Q: A tryptophan near the target's C-terminus stands out at this site, alongside a phenylalanine and several acidic loop residues. The target is the ribosome maturation factor RimM from Spirochaetota, and the binder has 67 residues.

Target: MPSKFSTEPESLIAIGSVRTSFGVHGWVKVASHSGEWPHFYALNSVVLEDVQTGNRIPFEIEGFTMHHGGGILKFAGLDSPEKAKMLAGREILAAREFAAPLGADEWYLKDLTGLAMVTEQGGELGKIVGVIEAADDILEVRRGDGSSFMVPFRQQFVSEPDFAAQTIVLFAPWLAE

Starting binder: QLKLNKAEIEELEEDLEEYENSPEFQKKDKETQEKYKKMYAKIRRGYEDGKIEFGTEESDRLRKKRQ

Predicted complex (target, then binder):
């Protein structure tokens, strides 16, 4: 199945978080990680993840609407404020196709995994195997011999990813030495 | 080759140092910590050795990320 975005069958993207309960019928206020809301209207189901334990609970969505500039969600089978309060703080994970649309110069960090890092001359240095999300994002690159090196994910050191070619260019090849 | 303005270099160093001193970094295994420190040392050497040049105002577009 061709796609402009990764369409991995089990790839889930965090699109927001549950803030607080809303009302007495089990609605919750949500925050949008993108600050955008149109994609929330298309949700049929989500996975709510407890960020401390990693516990994941799937929910079907009964409804979504805007209230005073913020979104509220209703989950199927969850009809009390007490149960809604138990979800506060969980991340809202959704299939990638329901994430906010990306601009031409935007991408998801998880899509960087698997790209070949190449020199400006085209020589392959390795493949991205992970991203360390810190104050600055760091790419971990695995060489063909199984060793690895790290590169800051900054415009000074790397190109924009080329997802059509499945490559990214390292401008500072001495980091790979 | 590489072109950074002075503020971009200072920001990079601040970000790298902040993470290295963080509790999150201390939880990483020793191999990961050493690779990170080696990367940081290479970057510092790179501009001491002139491999990183100061640019003017020209900069590439900053990356945006989604989780």
């Amino acid at each position: 199945m061709p796609s402009k975005f990764s369409t991995e069958p089990e790839s889930l993207i965090a699109i927001g978080s549950v803030r607080t309960s809303f009302g007495v019928h089990g609605w919750v206020k949500v925050a949008s990680h993108s600050g955008e809301w149109p994609h929330f209207y298309a949700l049929n189901s989500v996975v709510l993840e407890d960020v401390q334990t990693g516990n994941r609970i799937p929910f079907e969505i009964e409804g979504f609407t805007m209230h005073h500039g913020g979104g509220i969600l209703k989950f199927a089978g969850l009809d009390s404020p007490e149960k809604a309060k138990m979800l506060a703080g969980r991340e809202i994970l959704a299939a990638r196709e329901f994430a906010a649309p990306l601009g031409a110069d935007e991408w998801y960090l998880k899509d960087l995994t698997g790209l070949a890092m190449v020199t400006e001359q085209g020589g392959e240095l390795g493949k991205i195997v992970g991203v360390i999300e810190a104050a600055d994002d760091i790419l971990e690159v695995r060489r063909g011999d199984g060793s690895s090196f790290m590169v800051p994910f900054r415009q000074q050191f790397v190109s924009e990813p080329d997802f059509a070619a499945q490559t990214i260019v390292l401008f500072a090849p001495w980091l790979a030495e | 080759q590489l072109k950074l303005n002075k503020a971009e270099i200072e920001e990079l160093e601040e970000d790298l140092e902040e993470y290295e001193n963080s509790p999150e970094f201390q939880k990483k295994d020793k191999e990961t910590q050493e690779k990170y420190k080696k990367m940081y040392a290479k970057i510092r050497r790179g501009y001491e050795d002139g491999k990183i040049e100061f640019g003017t105002e020209e900069s590439d577009r900053l990356r945006k990320k989604r989780q």

What kind of evidence is there?

A: All structures and binding outcomes here come from prediction, not measurement. Each trial makes two swaps in the binder and is compared with the current lead, initially the starting sequence.

Q: Do L12R and D15W reduce binding?

A: Yes, predicted binding falls. In the binder's first helix, L12 rests against target R154 and F157, while D15 forms a salt bridge with R154. The variant has no reliable pose, but losing that bridge and adding positive charge nearby could both hurt.

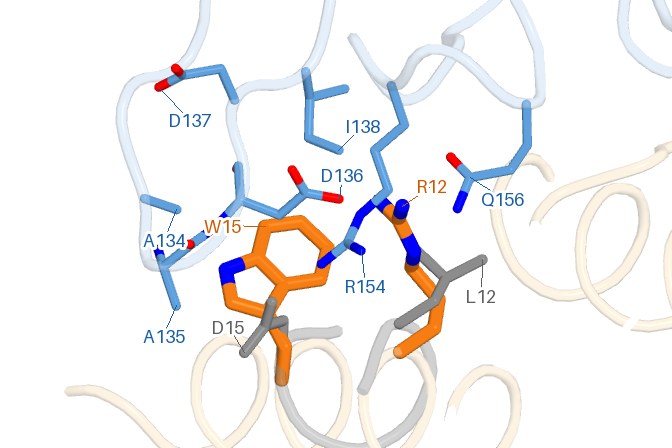
L12R and D15W overlaid on the earlier pose near target D136 and R154, with old side chains gray, new ones orange and target residues blue. Only one of the repeated predictions is pictured each time, with dashes for its possible hydrogen bonds; the description keeps to bonds found in a majority of the models.

Q: E11R with L12E: good idea or bad for binding?

A: Bad, as predicted binding drops. Binder E11 only grazes target R154. The new contacts are uncertain, but glutamate probably replaces leucine poorly against the target's F157 ring.

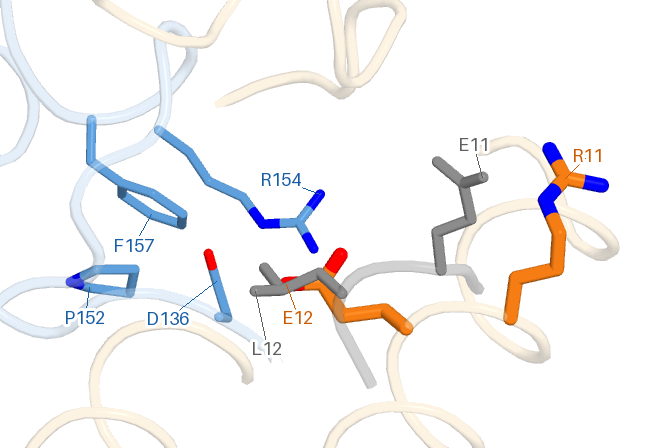
E11R and L12E overlaid on the earlier pose near target R154 and F157.

Q: Are K3R and L12N enhancing, neutral or detrimental?

A: Detrimental, in the prediction, with no dependable pose. K3, on the binder's first strand, hardly reaches target Q156. Asparagine is uncharged, so polarity alone may be unwelcome at binder position 12.

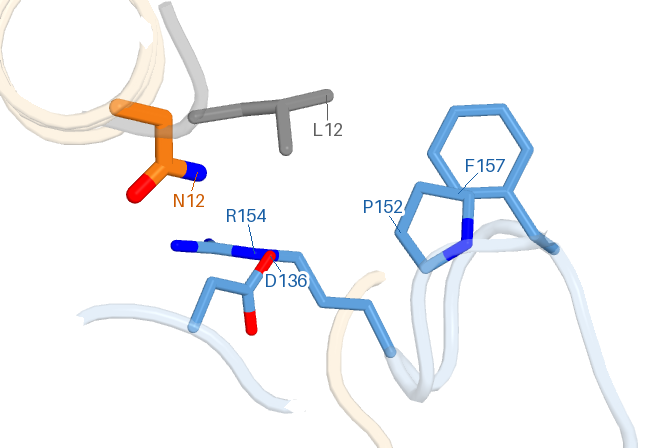
L12N overlaid on the earlier pose near target P152, R154 and F157.

Q: Do M39W and R66G reduce affinity?

A: Yes, predicted affinity falls sharply. M39, in the binder's third helix, nestles against target I138, M150, V151 and P152, while R66 in the tail touches target S34 and Y108. The pose becomes uncertain; tryptophan may be too bulky, and glycine leaves no side chain to pack.

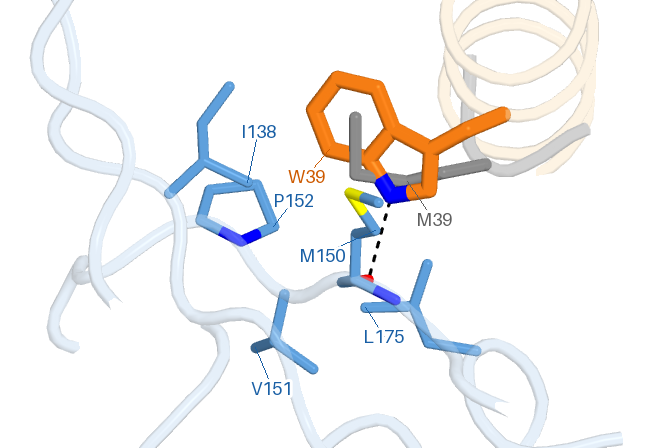
M39W beside target I138, M150, V151 and P152.

Q: What impact do M39F and K51L have?

A: Computed binding strength decreases, and the placement is unreliable. Binder loop residue K51 lies against target W174 in the current lead. Both replacements are hydrophobic, so shape may matter as much as greasiness.

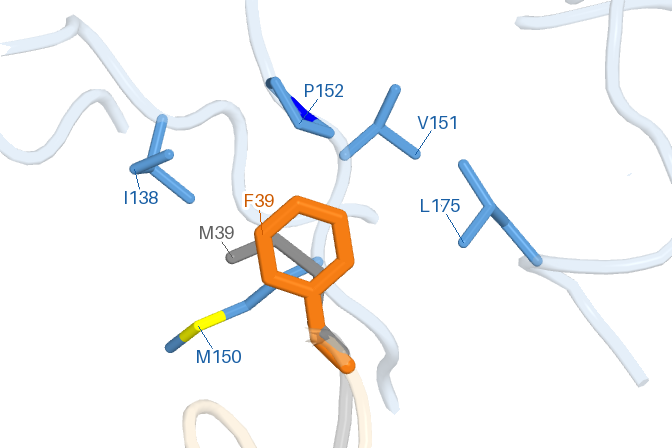
M39F overlaid on the earlier pose near target I138, M150 and P152.

Q: Do Y19R and M39K cost any binding?

A: Yes, a great deal is predicted to go. Y19, in the binder's first helix, covers target I132 and A134. No trustworthy pose emerges, but both swaps bring charge to nonpolar surfaces, where shedding water is costly.

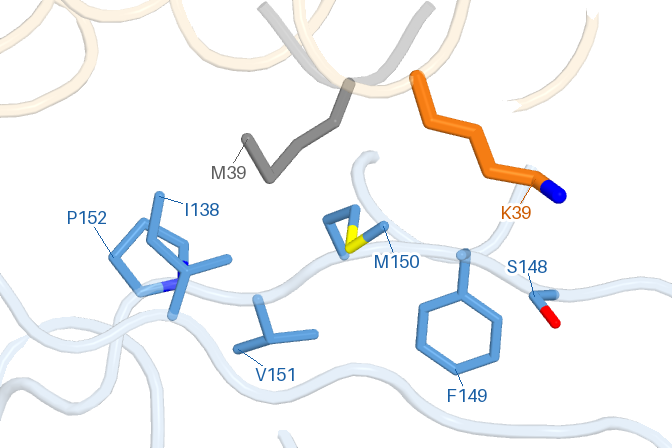
M39K beside target I138, M150 and P152.

Q: Do L12Q and R66Y weaken binding?

A: Yes, in the model. Binder position 12 again turns polar beside target F157. Tyrosine might stack on target Y108, but the pose is too uncertain to tell.

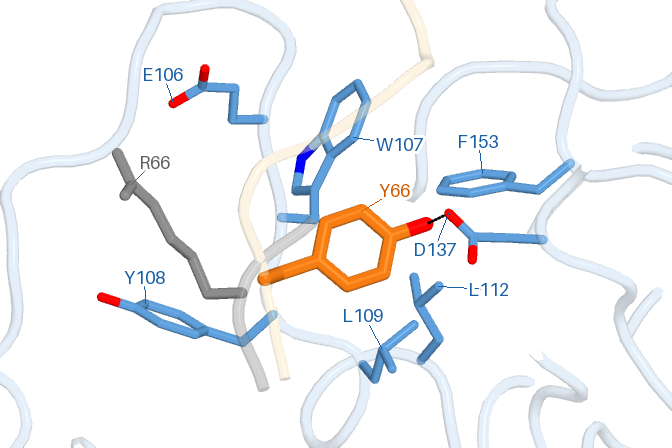
R66Y beside target W107, Y108 and L109.

Q: Are M39L and R66K a good idea?

A: No, expected binding drops, without a firm pose. Both swaps are conservative, and the contacts don't explain the loss. Branched leucine may fit the patch around target M150 less well than flexible methionine.

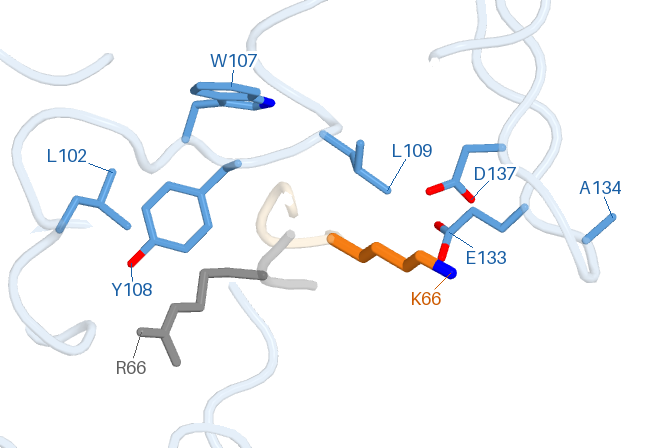
R66K overlaid on the earlier pose near target W107, Y108 and D137.

Q: How would you classify L12A with D60E?

A: As detrimental to predicted affinity. D60, in the binder's tail, just brushes target Q155. The new pose is doubtful, but alanine is probably too short to cover target F157.

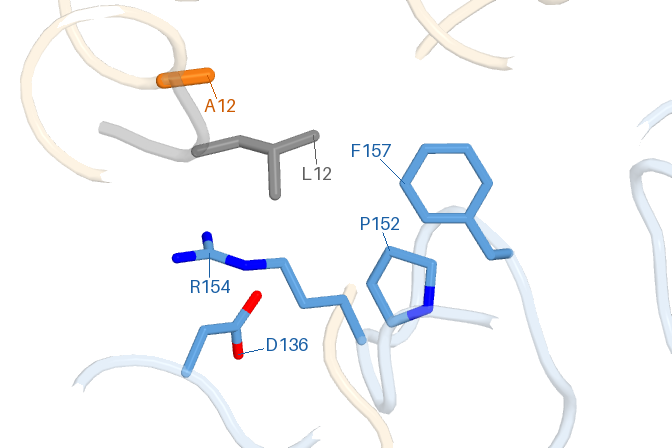
L12A overlaid on the earlier pose near target R154 and F157.

Q: Do D60K and R61E lower affinity?

A: No, they raise predicted affinity, and this becomes the current lead. Binder K60 still only skims target Q155, and E61 gives up arginine's salt bridge to target D105 with no stable replacement. Elsewhere, binder L2 gains contact with target W174. That may help, but the contacts at the swapped positions don't explain the gain.

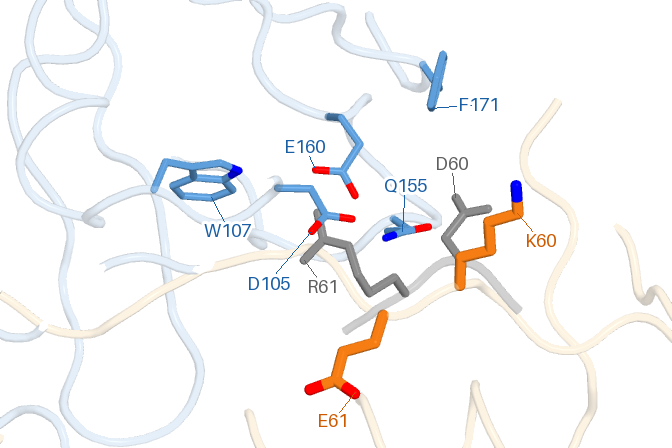
D60K and R61E near target D105 and Q155.

Q: How do L16M and K35Y affect binding strength?

A: It decreases greatly in the prediction, leaving no credible pose. L16, in the binder's first helix, scarcely meets target I138. K35, in the third, forms a salt bridge with target E140, hydrogen-bonds to S148 and leans on M150. Tyrosine cannot keep that bridge, a plausible cause.

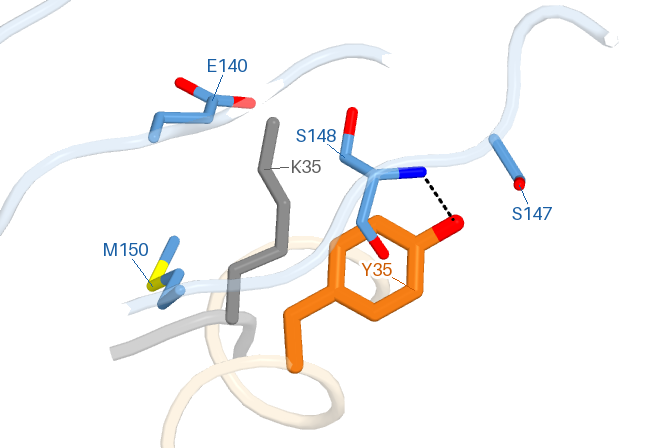
K35Y beside target E140, S148 and M150.

Q: Do D15N and Q67R cost anything?

A: No, predicted binding improves, and both enter the current lead. Binder D15 bridges to target R154 but sits near the like-charged D136. Neutral N15 hydrogen-bonds to D136 and touches A135, while binder E11 takes over the bridge. At the binder's end, R67 settles against target H33, replacing glutamine's glancing contacts. Relieved repulsion may contribute, though neither swap is tested alone.

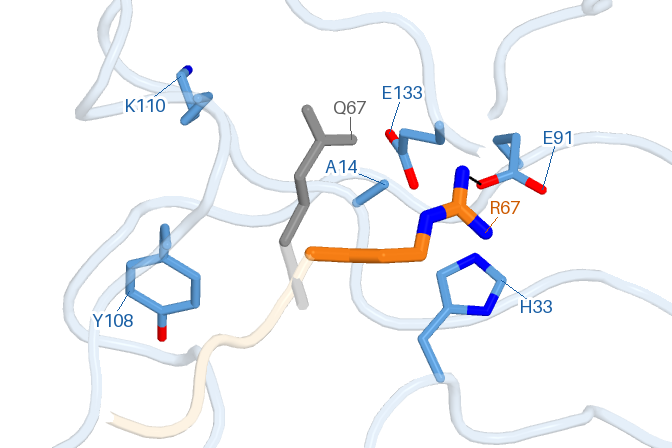
Q67R near target H33 and Y108.

Q: Do L12E and S59D reduce binding?

A: Yes, modelled binding falls steeply and the pose is unsure. Binder S59 in the tail makes little contact with target Q155, whereas L12 now sits against target P152, R154 and F157. Any attraction between glutamate and R154 seemingly cannot repay that packing.

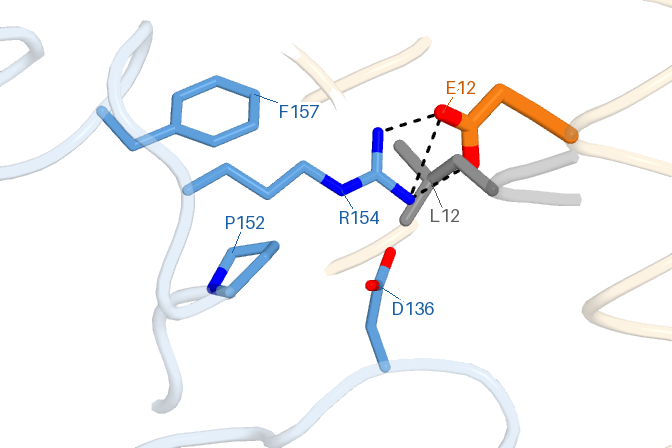
L12E beside target P152, R154 and F157.

Q: L2I with L62Y: good or bad?

A: Good, as predicted affinity rises, giving a new current lead. On the binder's first strand, I2 keeps leucine's target partners: Q156, F157, F171, A172 and W174. In the tail, Y62 retains target R154, Q155 and E160, trades F153 for W107 and S159, and hydrogen-bonds to the backbone of V158 and S159. A ring with a hydroxyl seems to suit this partly polar surface, though I2 may share the credit.

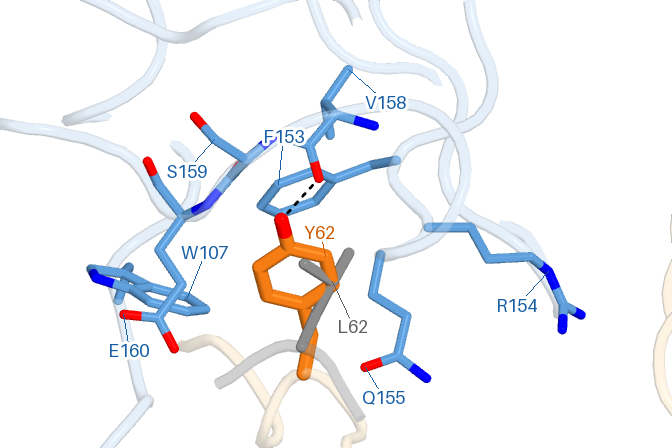
L62Y among target W107, Q155, V158 and S159.

Q: Are N15K and M39E enhancing, neutral or detrimental?

A: Strongly detrimental, by prediction, and the binder shifts. Its K15 loses the hold on target A135 and D136. Its E39 touches only target F149 and M150, probably because a carboxylate suits the nonpolar patch poorly. Binder I2 also leaves target W174, L12 leaves F157, and K35 loses its hydrogen bond to S148.

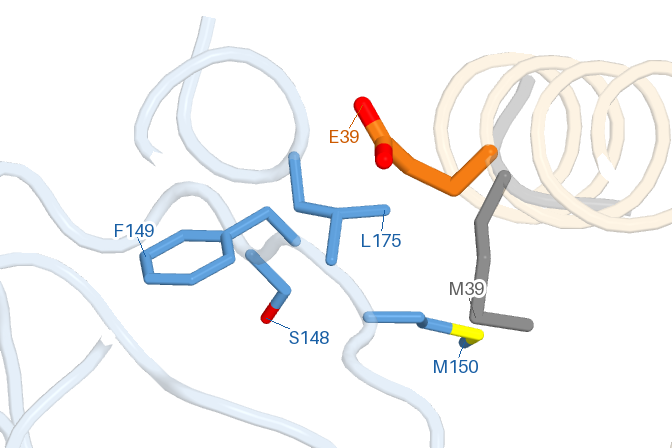
M39E near target F149 and M150, with the old binder overlaid on the new pose.

Q: Which design is best overall?

A: The one carrying L2I, D15N, D60K, R61E, L62Y and Q67R. Its predicted binding is far better than the start's, with a confidently modelled interface.

Final binder: QIKLNKAEIEELEENLEEYENSPEFQKKDKETQEKYKKMYAKIRRGYEDGKIEFGTEESKEYRKKRR

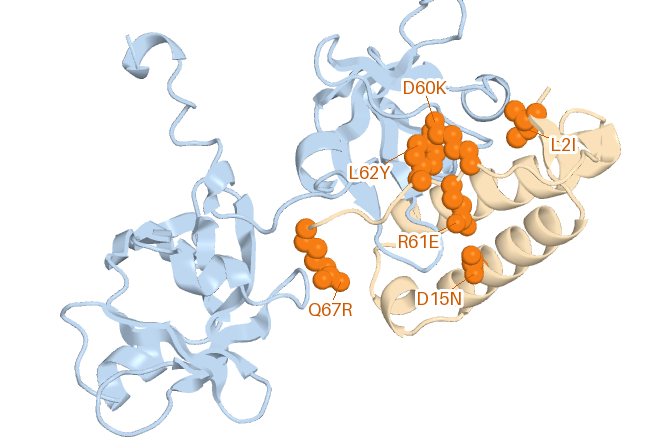
The final complex, with the target pale blue, the binder pale orange and changed side chains as orange spheres.

Q: What does this target want from a binder?

A: The predictions favor nonpolar packing around target F157 and W174 from binder I2, L12, I43 and I52, with flexible M39 against target I138, M150 and P152, and Y19 over I132. On the polar side, they favor binder K35 at target E140, neutral N15 at D136, E11 at R154, and Y62 bonding to the target backbone. Binder R66 ends up bridging to target E36 and E106.

They disfavor polar or tiny residues at binder position 12, charge, rings or branching at 39, and losing K35 or R66. Because every swap comes paired, these preferences remain inferences.